The target is an N-acetyltransferase domain-containing protein from the Bacteroidota/Chlorobiota group: METARVHRVTSAPDLAAALAVRHTVFVLGQNVPATLEQDAHDHTDATHYLAVAPDGTPCGAARWRPTDNGVKLERFAVLADYRNQQAGAALLRQVLLDVDAAHPTATVYLNAQLPAVRFYERHGFRAEGPQFEEGGLQHYKMVWQRPA

The starting design is an 81-residue helical minibinder: QEEERRYRFNVMLLFYNIYKYEKERGLEEEFFEFFLGSFEPFPEEIAEAFLEIAREIPGEEGRRLERLAEELLRRVRELNQ

A model of the two together, with the target as the first chain:
């Protein structure tokens, strides 16, 4: 039972692979405008992750960055054909390990689209505040409930 | 080395699949801008690597990948003039 291997991006080719996964999922699959999907944080203060499937395919991406409100997790994307192979869980687990080590007292949060809320709840996030619209889609802010 | 070659090939295929999708929709310039942004500051080096990978692939698939890599390289070099 093999799952995707996740690593922190430390090279330009790995970043490009992560950006290609995001483009496929968000721009092509969800109609996010290309000019809004990539941003300056990609090349400045974000820390990026790549998931590589057992067949060698880059299949998942995620990033996190510090903000005035804590550490924000963003851009979780898994290619459609790889969504039943635990890549999303592997990404989130690795991101949370690294964020907790780097920012042990910071609030860790994300804005989840409605279909993803249950996934994040299984990984220790809880919705906080009202549902809101962003980019034409309904979201909840969700905050990580650190293990005791 | 075989694992790394397979990874590089799969990255190239991700970009090729985006290219096909966008070309069919009249968005070739948007694809080129995406390629440049994704590989900044080394787009020429990456286009050259794609060309090397494409040349190892037999048949029409290899020729299609090679044509894409050559066009990317041509466009990147043109910007440096």
């Amino acid at each position: 039972m093999e799952t995707a291997r996740v690593h922190r991006v430390t090279s330009a080719p790995d970043l490009a692979a992560a950006l290609a996964v995001r483009h496929t999922v968000f721009v092509l699959g969800q109609n996010v405008p290309a000019t809004l999907e990539q941003d300056a944080h990609d090349h400045t203060d974000a820390t990026h992750y790549l998931a590589v499937a057992p067949d060698g395919t880059p299949c998942g991406a995620a990033r996190w960055r510090p903000t005035d409100n804590g550490v924000k997790l963003e851009r979780f994307a898994v290619l459609a054909d790889y969504r039943n192979q635990q890549a999303g869980a592997a990404l989130l687990r690795q991101v949370l390990l690294d964020v907790d080590a780097a920012h042990p007292t910071a609030t860790v949060y994300l804005n989840a689209q409605l279909p993803a809320v249950r996934f994040y709840e299984r990984h220790g996030f809880r919705a906080e505040g009202p549902q809101f619209e962003e980019g034409g889609l309904q979201h909840y802010k969700m905050v990580w409930q650190r293990p005791a | 080395q075989e694992e790394e070659r397979r990874y590089r090939f799969n990255v190239m295929l991700l970009f090729y699949n985006i290219y096909k999708y966008e070309k069919e929709r009249g968005l070739e310039e948007e694809f080129f801008e995406f390629f440049l942004g994704s590989f900044e500051p080394f787009p020429e080096e990456i286009a050259e690597a794609f060309l090397e990978i494409a040349r190892e692939i037999p048949g029409e698939e290899g020729r299609r990948l090679e044509r894409l890599a050559e066009e990317l390289l041509r466009r990147v070099r043109e910007l440096n003039q």

The site follows the target's helical stretch from A12 to L28, where small alanines leave room for larger binder side chains, and includes the neighbouring P54 to P58 loop. All structures and binding effects here are computed, not measured. Each step changes the best binder so far, called the parent sequence.

Is R to K at position 6, with G to L at position 37, an upgrade? Binder R6 hydrogen-bonds to target D55's backbone, while G37 grazes target Q38 and H43.

Prediction: No, more of a sidegrade, so the parent sequence stays. Lysine keeps the bond and leucine remains peripheral, which probably explains the tie.

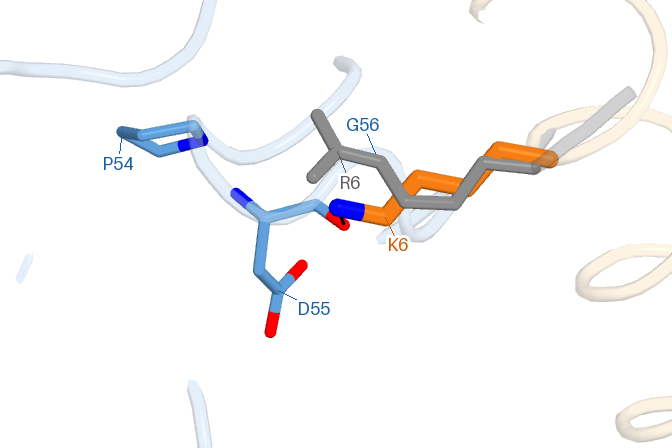
R to K at position 6 near target D55, with the old side chain gray, the new orange and target residues blue. Only one of the repeated predictions is pictured each time, with dashes for its possible hydrogen bonds; the text counts only contacts that most of the models share.

What does Y to F at position 7, with N to M at position 10, do to affinity? These first-helix residues hydrogen-bond to target D14 and the G56 backbone, respectively.

Prediction: Reduces it. Both replacements still touch the target, but both hydrogen bonds disappear, a likely cost of removing polar groups.

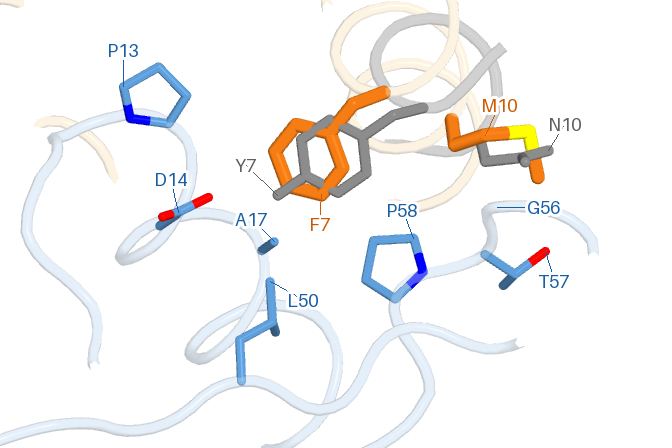
Y to F at position 7 and N to M at position 10, near target D14 and G56.

Should F to I at position 15, F to H at position 34 and F to V at position 39 go into affinity maturation? Together these phenylalanines cover target A16, L19, A20 and H23.

Prediction: No; they seem to undermine binding. Valine retains target A16, but isoleucine only brushes A20 and histidine moves to T35, probably leaving the helix less covered.

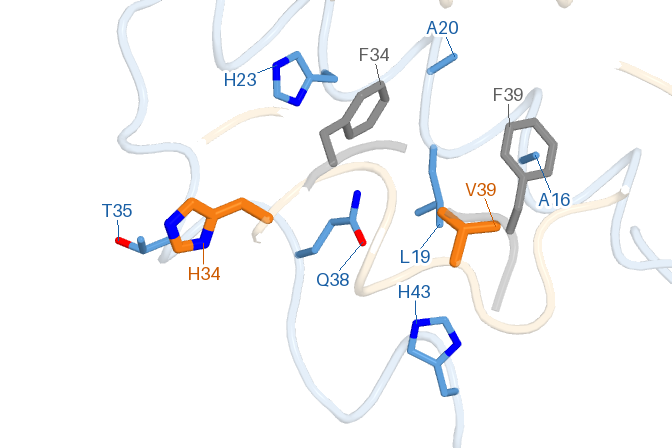
F to H at position 34 and F to V at position 39, near target A16, H23 and T35.

Is N to T at position 10, with F to E at position 15, an upgrade? The asparagine bonds to target G56, and the phenylalanine rests on target A16 and A20.

Prediction: No, a large downgrade. No reliable binding arrangement emerges, so any explanation is tentative, but burying a charge against alanines is usually costly.

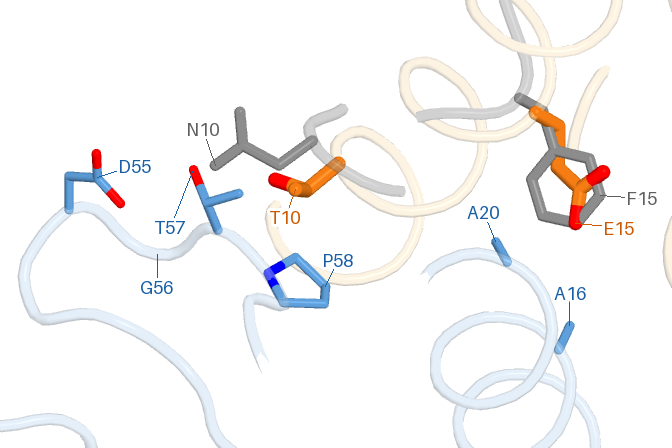
N to T at position 10 and F to E at position 15, near target G56, A16 and A20.

How does affinity respond to N to H at position 10 and F to L at position 15? Again, the original residues meet target G56, T57, A16 and A20.

Prediction: It falls. Histidine bonds to target T57, but leucine hardly reaches A20, and binder F34 loses target A20 and H23. Poorer packing may outweigh the new bond.

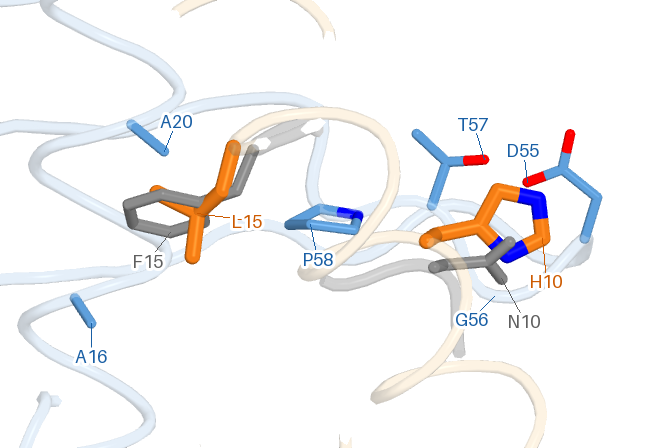
N to H at position 10 and F to L at position 15, near target T57 and A20.

Should I to T at position 18 and S to F at position 38 go forward? The isoleucine lies against target A20 and H23, the serine against target A16.

Prediction: No; they seem to undermine binding severely. The binder cannot be placed with confidence. Lost hydrophobic surface or crowding by the new ring could be responsible.

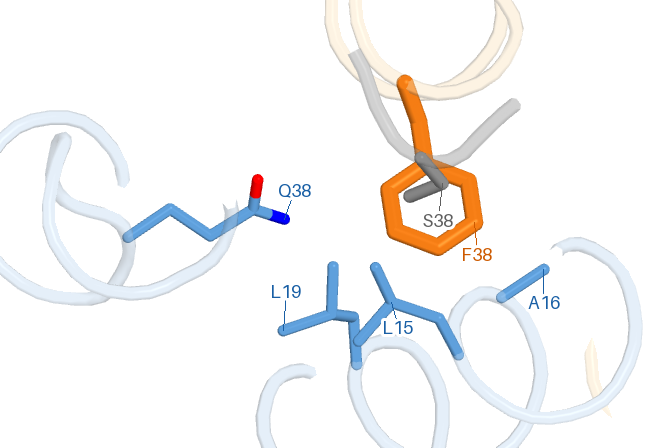
S to F at position 38, near target L15, A16 and L19.

Are N to R at position 10, E to Y at position 22 and F to W at position 34 an upgrade? The asparagine bonds to target G56, the glutamate bonds to target H23, and the phenylalanine covers target L19, A20 and H23.

Prediction: Yes, a large upgrade, and this becomes the parent sequence. Arginine bonds to target D55's backbone, while tyrosine and tryptophan each press against target H23 and hydrogen-bond to it. Rings with polar groups plausibly suit that histidine, though no substitution can be credited alone.

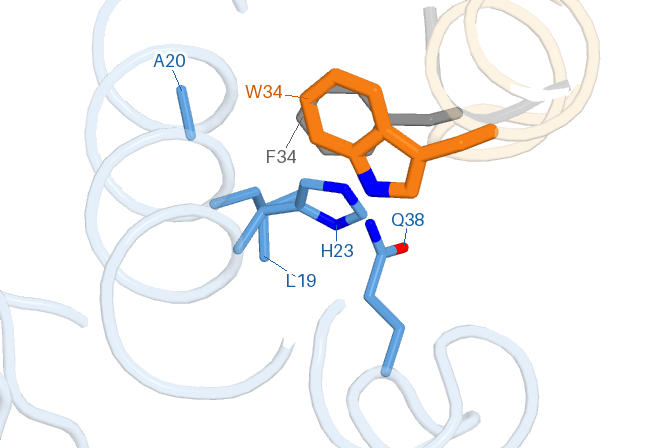
F to W at position 34, near target A20 and H23.

What do L to H at position 14, F to W at position 39 and I to W at position 46 do to affinity? The leucine touches target A20, V21 and L79; the phenylalanine, target A12, L15, A16 and H43; the isoleucine, target P13.

Prediction: They reduce it sharply. Histidine bonds to target T24 but may be too polar for its other neighbours. Binder W39 keeps only target A16, and W46 finds no new partner.

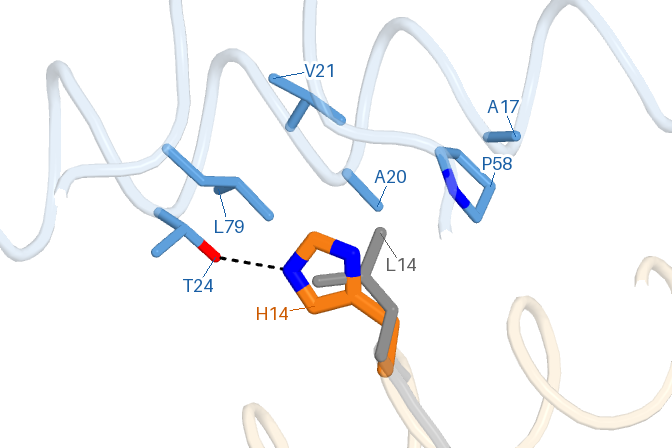
L to H at position 14, near target A20, V21, T24 and L79.

Do R to M at position 10 and Y to G at position 21 belong in affinity maturation? The arginine bonds to target D55's backbone, and the tyrosine leans on target L28.

Prediction: No; they seem to weaken binding. Methionine loses the bond and glycine loses the contact. Either loss could matter, and glycine may also loosen the binder's first helix.

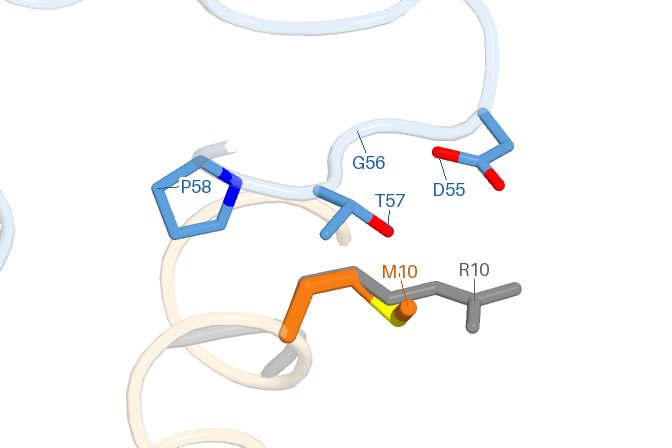
R to M at position 10, near target D55, G56 and T57.

Is V to F at position 11, with F to V at position 39, an upgrade? The valine meets target A17 and P58, while the loop phenylalanine meets target A12, L15, A16 and H43.

Prediction: Yes, an upgrade, and both enter the parent sequence. Binder F11 adds target A16, and V39 retains target A12, L15 and A16. Salt bridges appear from binder E3 to target R5 and binder R10 to target D55. Redistributing bulk may seat the binder better.

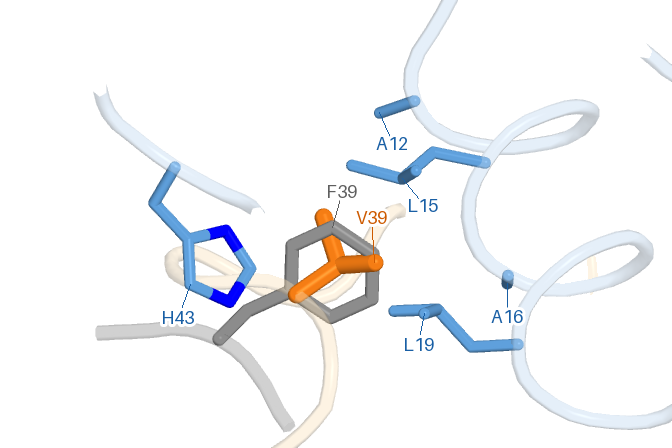
F to V at position 39, near target A12, L15 and A16.

What happens to affinity with R to Q at position 6 and F to H at position 11? The arginine lies along target D55 and G56, and the phenylalanine spans target A16, A17 and P58.

Prediction: It drops steeply. Glutamine only skims the loop. Histidine gains target P13 and a bond to A17's backbone but leaves A16 and P58, suggesting this patch prefers a larger, nonpolar ring.

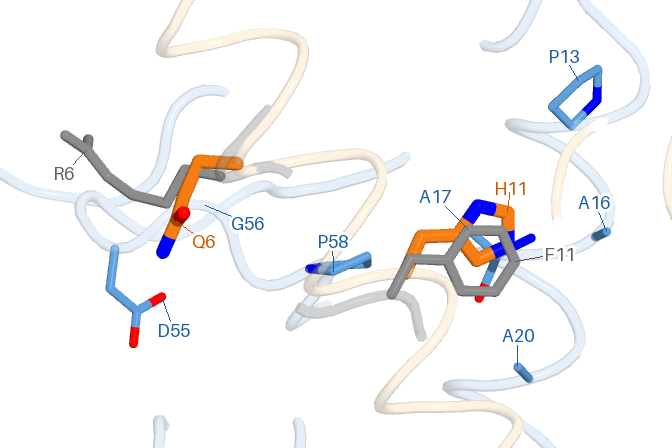
F to H at position 11 and R to Q at position 6, near target A17, P58 and D55.

Should Y to H at position 21 and V to L at position 39 be carried forward? The tyrosine touches target L28, and the valine touches target A12, L15 and A16.

Prediction: No; they seem to undermine binding greatly. Histidine retains target L28, but leucine keeps only A16, and binder P43 and E45 lose target P13. Leucine's shape may displace the binder's loop.

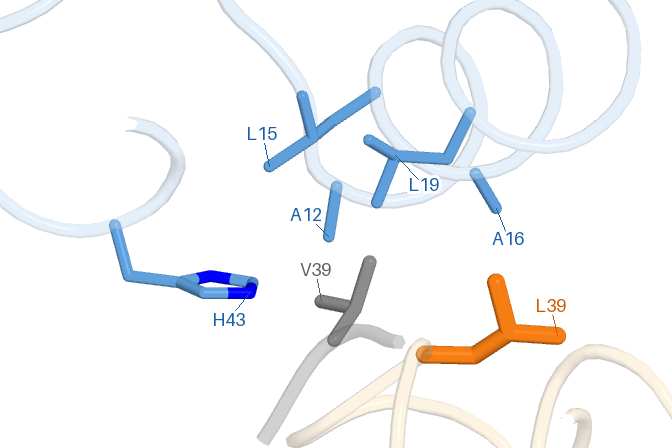
V to L at position 39, near target A12, L15 and A16.

Are F to I at position 11, F to Y at position 15 and Y to H at position 21 an upgrade? Binder F11 covers target A16, A17 and P58, F15 now lacks a consistent partner, and Y21 meets target L28.

Prediction: No, a downgrade. The new tyrosine bonds to target A16's backbone and histidine keeps L28. However, isoleucine trades target A16 and P58 for P13, and binder R10 loses its salt bridge, possibly outweighing the gains.

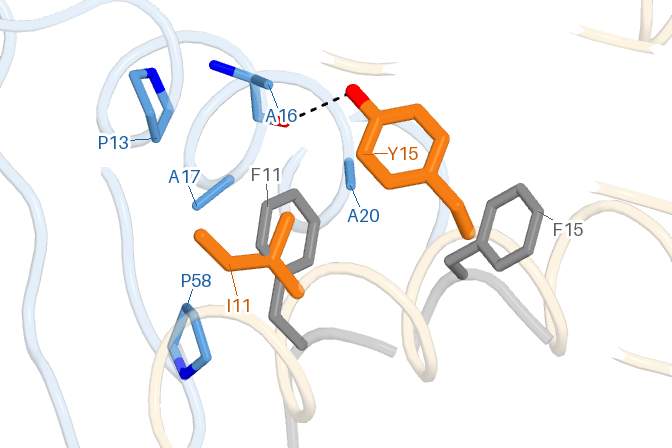
F to I at position 11 and F to Y at position 15, near target A16, A17 and P58.

What does F to Y at position 9, with V to L at position 39, do to affinity? The phenylalanine makes no lasting target contact, while the valine sits against target A12, L15 and A16.

Prediction: Reduces it. Tyrosine also stays off the interface, and leucine again keeps only target A16. The repetition casts suspicion on leucine, although neither step tests it alone.

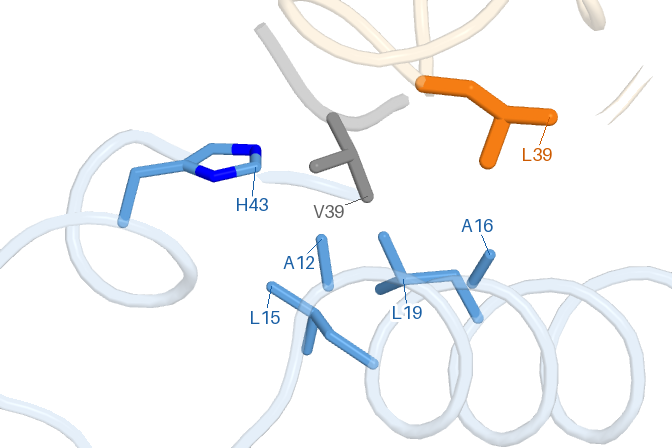
V to L at position 39, beside target A12, L15, A16 and L19.

Should R to M at position 6 and S to A at position 38 go into affinity maturation? The arginine touches target D55 and G56, and the serine's backbone bonds to target H43.

Prediction: No; they seem to weaken binding. Methionine scarcely reaches the loop, and alanine touches target L19 in place of the H43 bond. The salt bridges from binder E3 and R10 also vanish, perhaps because the first helix shifts.

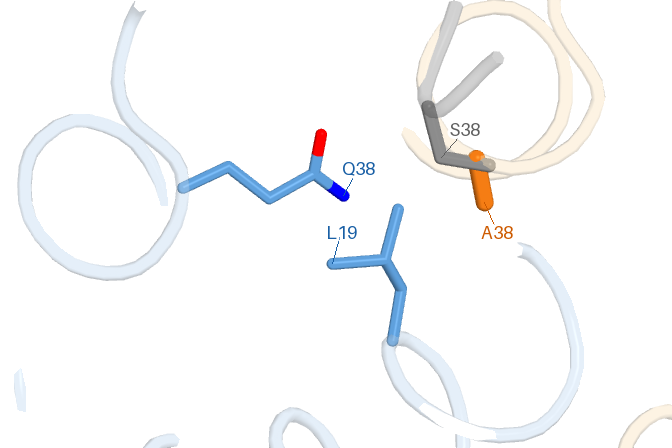
S to A at position 38, near target L19 and Q38.

Are Y to W at position 7, R to L at position 10 and L to K at position 14 an upgrade? The tyrosine bonds to target D14, the arginine pairs with target D55, and the leucine meets target A20 and L79.

Prediction: No, a large downgrade, with no dependable structure to inspect. Removing the aspartates' partners while putting a charge on a hydrophobic patch is a plausible cause.

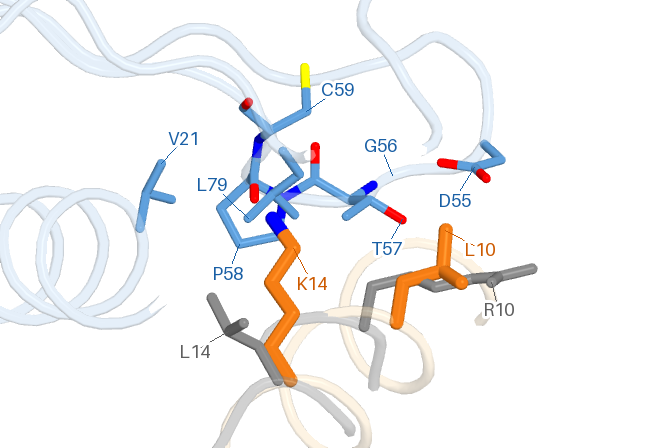
L to K at position 14 and R to L at position 10, overlaid on the parent's pose near target L79 and D55.

The best design, predicted to bind far better than the start, carries the new residues R10, F11, Y22, W34 and V39: QEEERRYRFRFMLLFYNIYKYYKERGLEEEFFEWFLGSVEPFPEEIAEAFLEIAREIPGEEGRRLERLAEELLRRVRELNQ

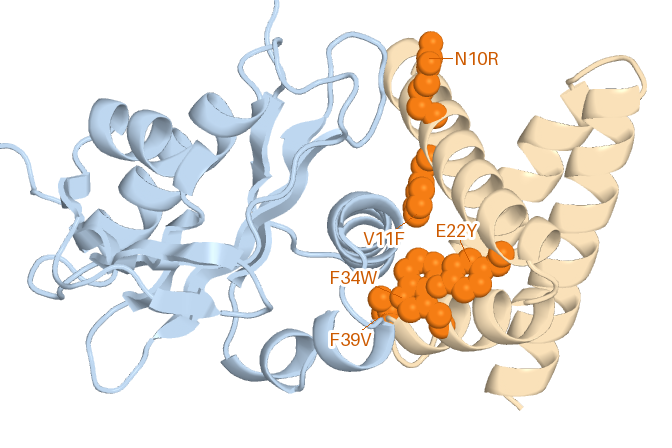
The final complex, with the target pale blue, the binder pale orange and side chains changed from the start as orange spheres.

In this confidently modelled interface, the predictions favor a hydrophobic centre with polar anchors. The binder's F11, L14 and I18 cover the target's alanine-rich helix, with Y21 reaching target L28. Binder Y7 and R10 supply a hydroxyl and a positive charge for target D14 and D55, while Y22 and W34 offer hydrogen-bonding aromatics to target H23. Alongside F11, a compact valine at position 39 suits target A12, L15 and A16.

The predictions disfavor designs with polar or charged residues at positions 11 and 14, nonpolar replacements at 7 and 10, or leucine or tryptophan at 39. Because substitutions always come in groups here, each single-position preference remains an inference.